Mutations in a minibinder against a nucleoside deaminase

The target was a nucleoside deaminase from a Microbacteriaceae bacterium.

Target sequence: MEFKPGDIFTTDEEKMSVAIAEAHLGLSEGGIPIGAALFDKDGVLLGSGHNLRVQQGDASMHGETSAFRNAGRQRSYKNVTLATSLSPCWYCSGLIRQFNIGRLLVGDDINFKGGQDWVQEHGCDVTVMNDPGLIKVMGDFIIANPTLWNEDIGED

Starting binder sequence: NSTEYYLEFAKAQILKQKLLIEEAKKENKKKDAEIREKRLESLKKLSLFFAKEYLKYKEEEAKQ

Computed backbone of the complex, before any changes:
């Protein structure tokens, strides 16, 4: 991945573009196209990642958890923006709540909607962008890969 | 095609940032110009990524 901690992305569209780029990379690797990235108050990239269920055989590595791990230890998340290509599941919403991540950008809450309302009710500033291109990519993936998708959301 | 959209978005932001860098240099704001140059490099990476994805899409289309 060409994006590195320290790169600067200041608008919501720029930040979501990093998450979308991660989703596309994940898809090209044969995985689920869900990406995420963390930014500090100045738009500096802290870390990015994508779903690694297939690539690493690790069900706990969603886009958000992958990005969070790659961002490394931060002293505070109050002023951090998390951009995610898909609405965070309950597990990842718990991560947002536990560390009081200050802002959440959601690329797609059409194909899946998890805990975004819950985190919003408890202090997270949530913006839903519903990018049409991203919705199509995720939607097409779900149609083509229903078993893999159901596995990732705990369904049969 | 969403990769084409994000490529064009990145290109527009690159142009905007180049203009802001020239403005910062005219105002002798060296630190501001340096930060904007780093941001410009980030935008170039974004543009390159989506340009490569767009080319992959066109190559797959040509195989059909």
């Amino acid at each position: 991945m060409e994006f590195k901690p320290g790169d600067i992305f200041t608008t919501d569209e720029e930040k979501m573009s990093v998450a979308i780029a991660e989703a596309h990379l994940g898809l090209s690797e044969g995985g689920i196209p869900i990406g995420a990235a963390l930014f500090d108050k100045d738009g500096v990239l802290l870390g990015s990642g994508h779903n690694l269920r297939v690539q690493q055989g690790d069900a706990s590595m969603h886009g958000e958890t992958s990005a969070f791990r790659n961002a490394g230890r931060q002293r505070s998340y109050k002023n951090v923006t998390l951009a995610t290509s898909l609405s965070p599941c309950w597990y990842c919403s718990g991560l947002i709540r536990q560390f009081n991540i200050g802002r959440l950008l959601v690329g797609d809450d059409i194909n899946f909607k998890g805990g975004q309302d819950w985190v919003q009710e408890h202090g997270c500033d949530v913006t839903v962008m519903n990018d049409p291109g991203l919705i199509k990519v995720m939607g097409d993936f779900i149609i083509a890969n229903p078993t893999l998708w159901n596995e990732d959301i705990g369904e049969d | 095609n969403s990769t084409e959209y994000y490529l064009e978005f990145a290109k527009a932001q690159i142009l905007k940032q180049k203009l802001l860098i020239e403005e910062a240099k005219k105002e002798n704001k060296k630190k501001d110009a340096e930060i904007r140059e780093k941001r410009l490099e980030s935008l170039k990476k974004l543009s390159l990524f989506f340009a490569k994805e767009y080319l992959k899409y066109k190559e797959e289309e040509a195989k059909q």

All structures and effects described here were predicted by computer and scored at the binding interface, not measured.

The first mutant, L48F+F50P, scored far below the starting design, its parent. Both positions lie in the binder's second helix, where Leu48 had no lasting target contact and Phe50 rested on the target's Ile20 and Ala21. The mutant could not be placed reliably. Proline removes the aromatic ring and disrupts helical hydrogen bonding, making it the likelier cause, though it was not tested alone.

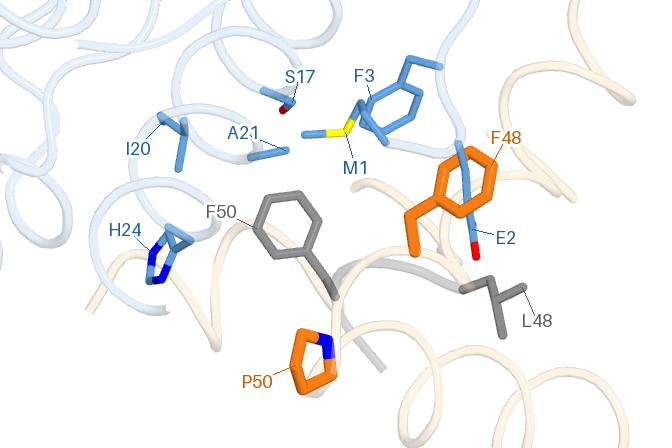
L48F+F50P laid onto the parent's pose near target Met1, Ile20 and Ala21, with old side chains gray, new ones orange and target residues blue. These views use one predicted model apiece and draw its polar contacts as dashes; the text follows the consensus of the predictions, so the two can differ.

With F9N+F49M, predicted binding was essentially unchanged, and the parent was kept. In the first helix, Phe9 had lain against target Glu13 and Glu14, whereas asparagine made no persistent contact. Met49 retained the old phenylalanine's contact with target Ala21 and exchanged His24 for Phe3. Neither ring seemed indispensable, although a loss and a gain could have cancelled.

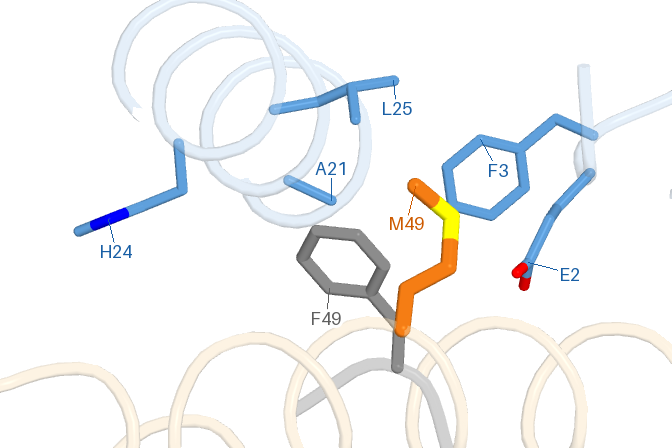
F49M beside target Phe3, Ala21 and His24.

Q13Y scored below the parent and was dropped. Gln13, in the first helix, had only grazed target Glu14, yet with tyrosine the binder's placement became uncertain. So slight an original contact does not explain the loss.

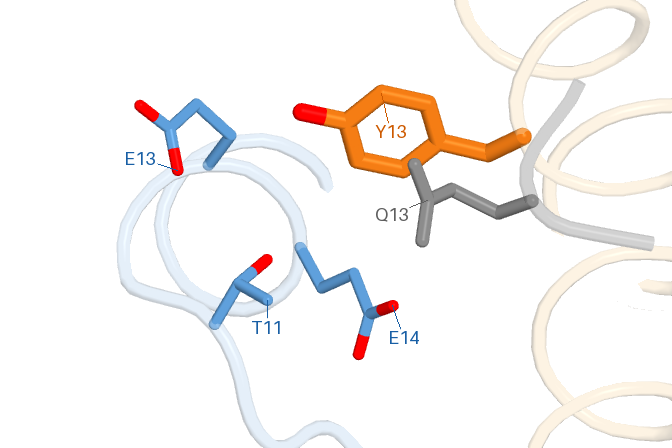
Q13Y with target Thr11, Glu13 and Glu14.

S2F scored about level with the parent and was not adopted. Near the binder's N-terminus, Ser2 had touched only target Gly133, while phenylalanine also reached Ile20, His24, Leu134 and Val137. A ring is a reasonable match for this largely nonpolar patch, but the added contacts brought no predicted benefit.

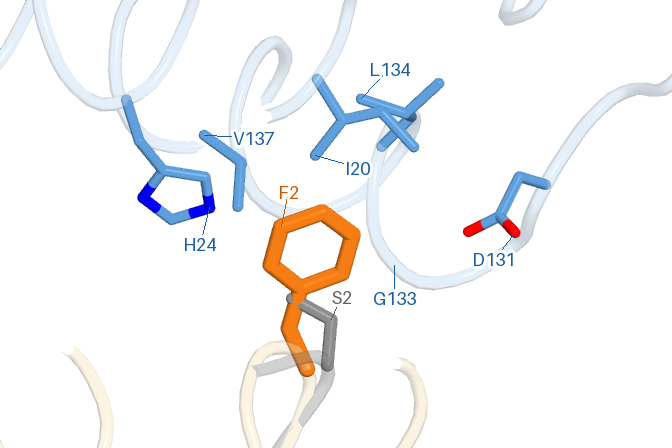
S2F among target Ile20, His24, Gly133, Leu134 and Val137.

The predicted effect of S2K+F9Y was strongly negative, so the parent stayed. Ser2 had met target Gly133, and Phe9 had covered Glu13 and Glu14, but the mutant had no dependable binding geometry. A charge near the nonpolar patch or a hydroxyl on the ring might have been hard to accommodate; the pair cannot tell us which.

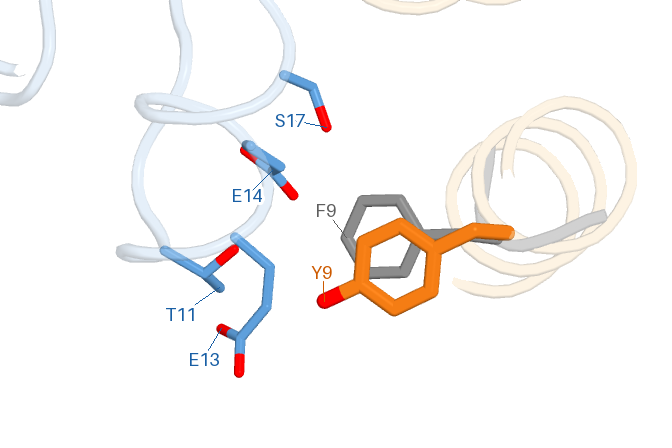
F9Y laid onto the parent's pose, with target Glu13, Glu14 and Ser17.

Y6W+F9M scored above the parent and replaced it. Tyr6 had contacted target Ile20 and Asp131, hydrogen bonding to the latter. Tryptophan lacked that bond in this model but kept both neighbors and added Glu13 and Ser17. Met9 preserved the contacts with Glu13 and Glu14, and binder Phe50 gained one with Ser17. The broad indole and flexible methionine may have fitted the target helix better together, but the credit cannot be divided.

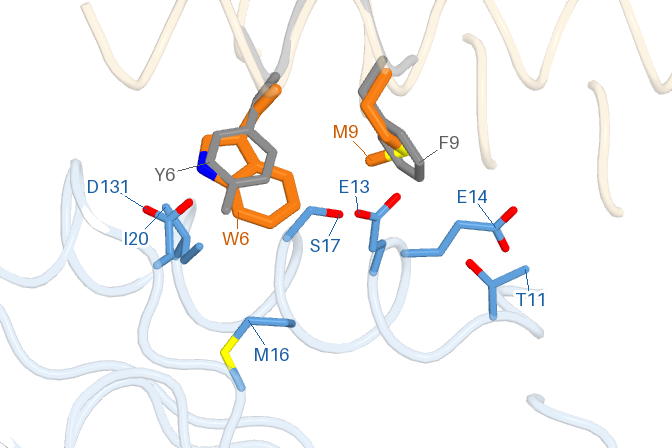
Y6W+F9M with target Glu13, Glu14, Ser17, Ile20 and Asp131.

E53N was far inferior by the score and was discarded. Glu53, late in the second helix, had only brushed target His24, yet the asparagine mutant had no trustworthy docked position. The contacts do not account for so large a loss. Asparagine is shorter, uncharged and less favorable in a helix, and any of these could have mattered.

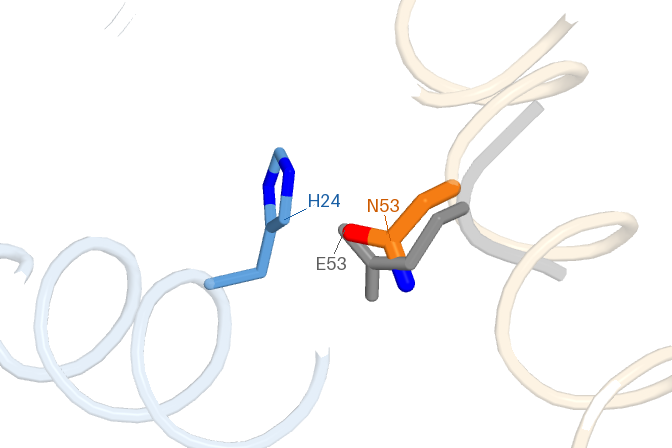
E53N next to target His24.

With M9Q, predicted binding was reduced, and methionine was retained. Glutamine did not hold Met9's contacts with target Glu13 and Glu14. Binder Tyr5 and Trp6 also lost their interactions with Glu13, while Trp6 gained contact with Gly133 and a hydrogen bond to Asp131. Methionine may suit the carbon portions of the glutamates better, though the earlier asparagine mutant showed that a polar residue here was not costly in every setting.

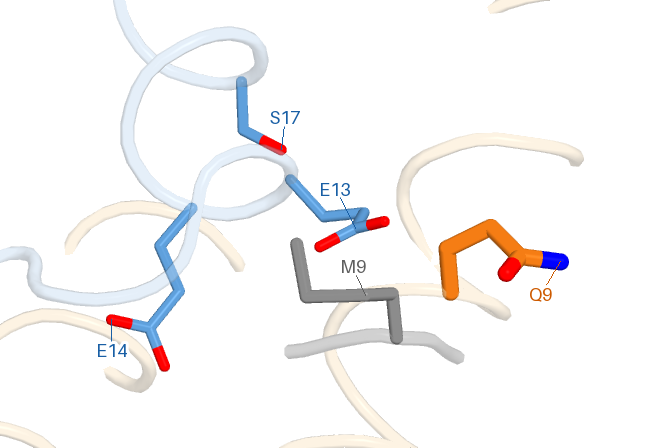
M9Q with target Glu13, Glu14 and Ser17.

The predicted effect of Q13F was positive, and this mutant became the parent. Glutamine had skimmed target Thr11 and Glu14, whereas phenylalanine settled against Glu13 and Glu14, probably using their methylene groups. Binder Thr3 and Trp6 now reached His24, and Tyr5 and Trp6 gave up their interactions with Glu13. Tyrosine had fared differently here, perhaps because of its hydroxyl, but it was tried before Y6W+F9M, so the comparison is imperfect.

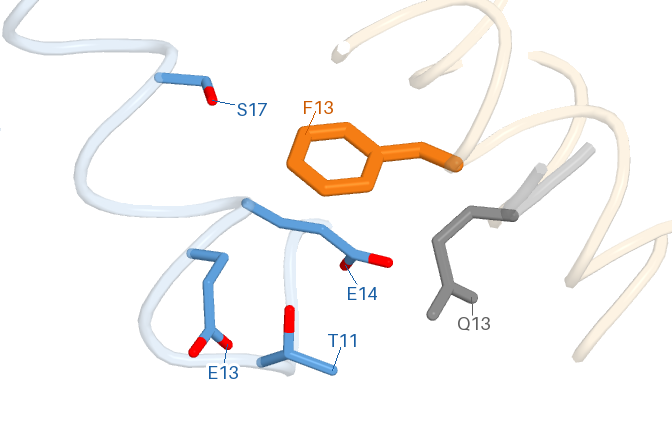
Q13F with target Thr11, Glu13 and Glu14.

F13I scored well below its parent and was set aside. Isoleucine touched target Ser17 in place of Glu13 and Glu14, and the first helix sat differently, with Trp6 reaching Ala23 and Leu27 and losing Gly133. Hydrophobicity alone was evidently insufficient; the shorter, branched side chain probably could not stand in for the flat ring.

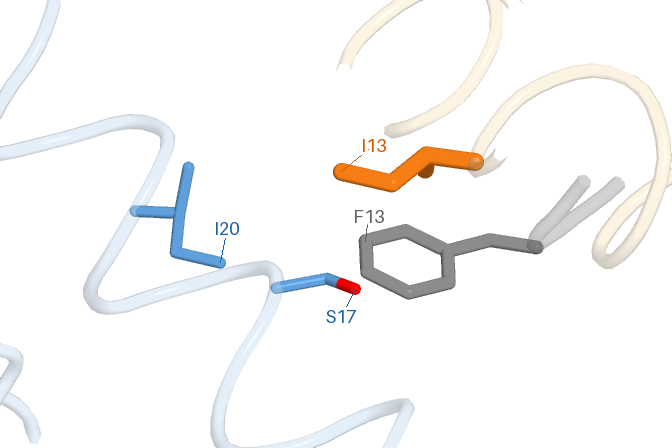
F13I with target Ser17 and Ile20, the old binder laid onto the new pose.

For K45Q+F49E, predicted binding was sharply reduced, and the parent stood. Lys45, in the second helix, had formed a salt bridge with target Asp7 and touched Glu2 and Phe3, while lying near the like-charged Lys4. Phe49 had contacted Met1 and Ala21. No convincing complex emerged for the mutant. Removing the salt bridge and putting a carboxylate against nonpolar residues are both plausible causes.

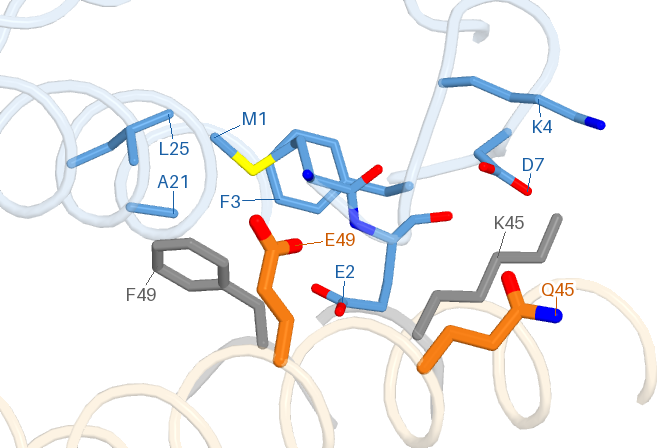
K45Q+F49E laid onto the parent's pose, with target Met1, Glu2, Phe3, Asp7 and Ala21.

Y5W+K52Y also scored far below the parent and was not kept. Tyr5 had rested on target Gly133, but tryptophan only just reached Asp131. Lys52 had formed a salt bridge with target Glu2, and tyrosine found no stable partner. Binder Ser42 also lost a hydrogen bond to Asp7. The missing charge pair may have loosened the hold on the target's N-terminal loop, though the tryptophan could share the blame.

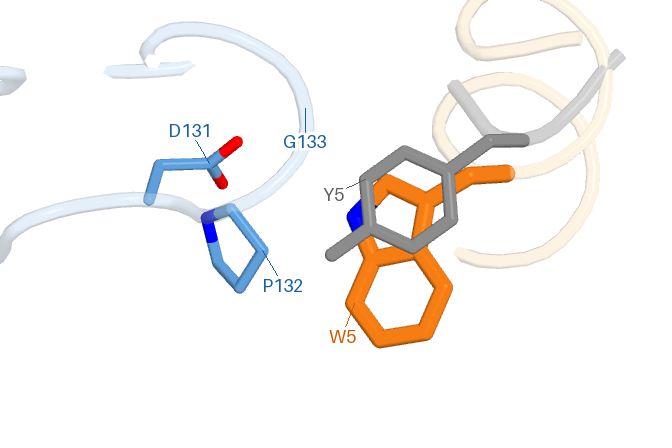
Y5W with target Asp131, Pro132 and Gly133.

The predicted effect of L46F was large and negative, so leucine stayed. In the second helix, Leu46 had nestled among target Phe3, Phe9 and Ser17. With phenylalanine, the model could not settle on a placement, suggesting that this hydrophobic site had little room for a larger, rigid ring.

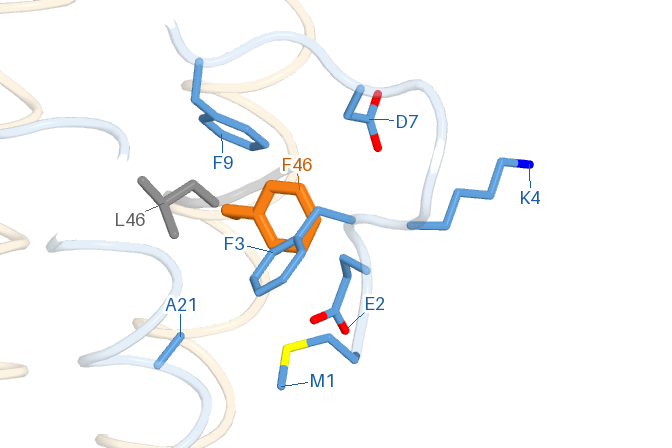
L46F laid onto the parent's pose, with target Phe3, Phe9 and Ala21.

S42H was much inferior by the score and was dropped. Ser42, a turn earlier in the same helix, had fitted against target Asp7, Ile8 and Phe9, hydrogen bonding to Asp7 and the backbone of Ile8. The histidine mutant's position was poorly defined. An imidazole was probably too bulky to make those bonds so close to the loop.

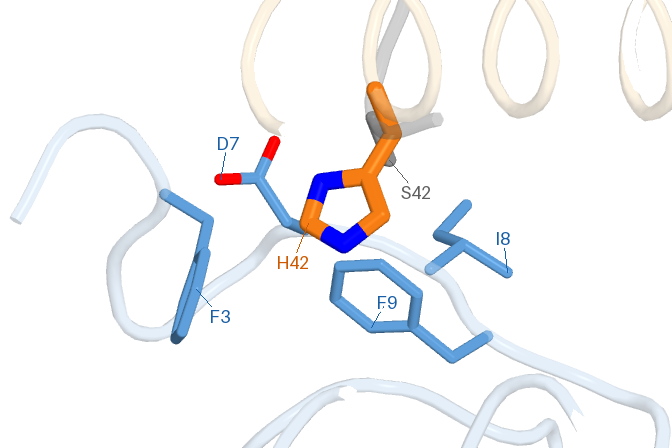
S42H laid onto the parent's pose, with target Asp7, Ile8 and Phe9.

L48A left predicted binding about the same, and the parent was retained. Leu48 had leaned on target Glu2, which alanine scarcely reached. Binder Lys52 lost some contact with Glu2 too, while Trp6 gained a hydrogen bond to Asp131. The leucine appeared to contribute little.

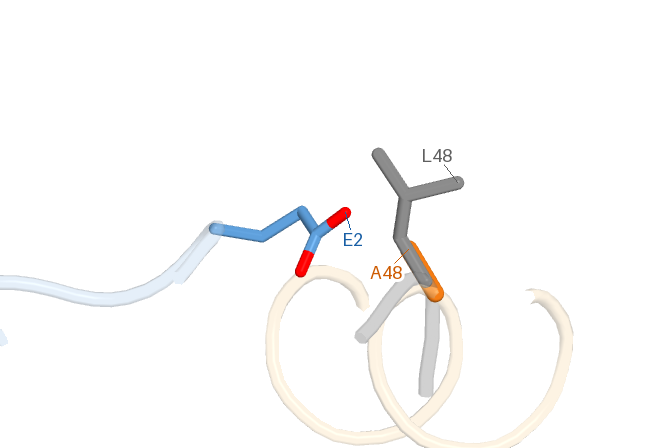
L48A beside target Glu2.

F49W scored far below the parent and was discarded. Tryptophan kept Phe49's contacts with target Met1 and Ala21 and added Glu2, His24 and Leu25. However, binder Glu53 lost its contact and hydrogen bond with His24. The larger ring may have crowded out that interaction, a reading consistent with the tolerance of the slimmer methionine and the cost of E53N.

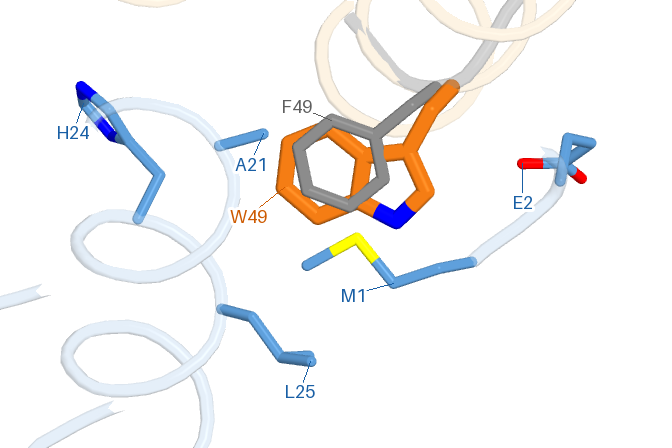
F49W among target Met1, Glu2, Ala21, His24 and Leu25.

With T3L, predicted binding was improved, and the mutation was carried forward. Threonine and leucine both touched target His24 from the start of the first helix. Binder Trp6 left His24 and gained a hydrogen bond to Asp131, while Tyr5 lost contact with Gly133. That bond had also appeared in mutants that did not improve, so better coverage of the histidine ring, or leucine's preference for helices, seems a likelier explanation.

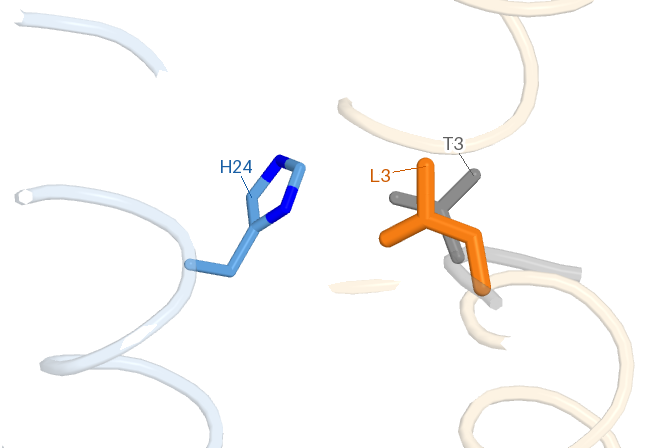
T3L next to target His24.

W6L+F50V was far inferior to its parent by the score and was not adopted. Trp6 had spanned target Ile20, Gly133, Leu134 and Val137 while hydrogen bonding to Asp131. Leucine kept only Ile20 of these and moved toward Ser17 and Ala21. Val50 did not maintain Phe50's contacts with Ile20 and Ala21, and binder Leu46 lost Ser17. Shrinking both aromatics probably left the surface poorly filled, although their separate costs are unknown.

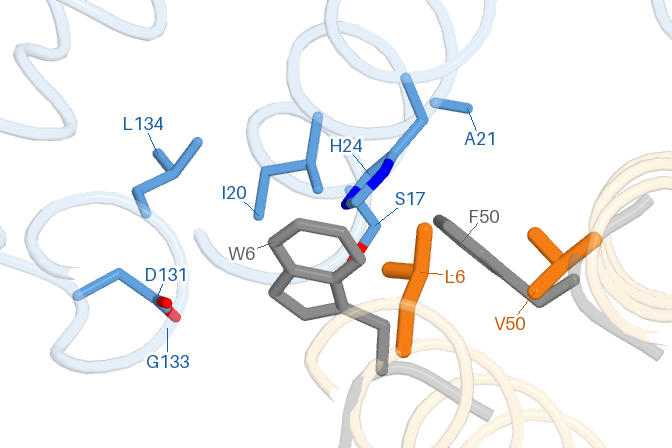
W6L+F50V with target Ser17, Ile20, Ala21, Asp131, Gly133 and Leu134.

The best design therefore carried T3L+Y6W+F9M+Q13F, all in the first helix. It scored far above the starting design, and its interface was predicted with confidence.

Final binder sequence: NSLEYWLEMAKAFILKQKLLIEEAKKENKKKDAEIREKRLESLKKLSLFFAKEYLKYKEEEAKQ

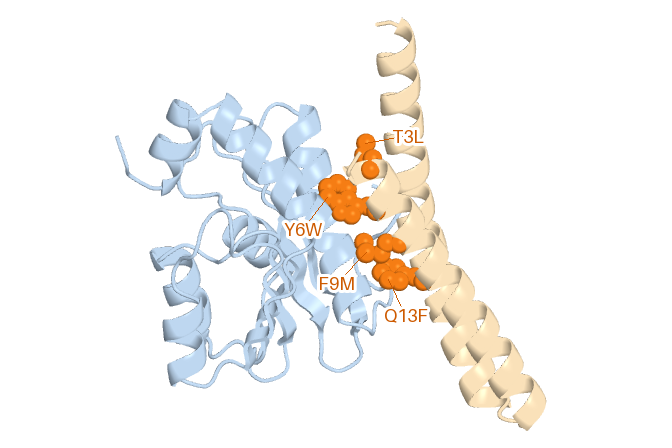
The whole final complex, with the target pale blue, the binder pale orange and the side chains that differ from the start as orange spheres.

For this target, the predictions favored nonpolar side chains of well-matched shape along the helix running from Glu13 to His24. On the binder's first helix, these were leucine at 3 against His24, tryptophan at 6 bridging Ile20 and the target's Asp131 to Val137 segment, and phenylalanine at 13 over Glu13 and Glu14. Methionine was preferred to glutamine at 9, although it was not among the final design's main contacts.

On the second helix, the predictions favored keeping a small hydrogen-bonding serine at 42 against the target's Asp7 and Ile8, leucine at 46 between its Phe3 and Phe9, and glutamate at 53 beside its His24. They also supported phenylalanines at 49 and 50 over Ala21, and lysines at 45 and 52 paired with Asp7 and Glu2, though the evidence for 45, 50 and 52 came only from double mutants. Binder positions 2 and 48 each tolerated a change in size without gain. The changes to avoid, by these predictions, were extra bulk at 42, 46 or 49, isoleucine or possibly tyrosine at 13, asparagine at 53 and, less certainly, proline at 50, smaller residues at 6 and 50 together, or loss of the salt bridges.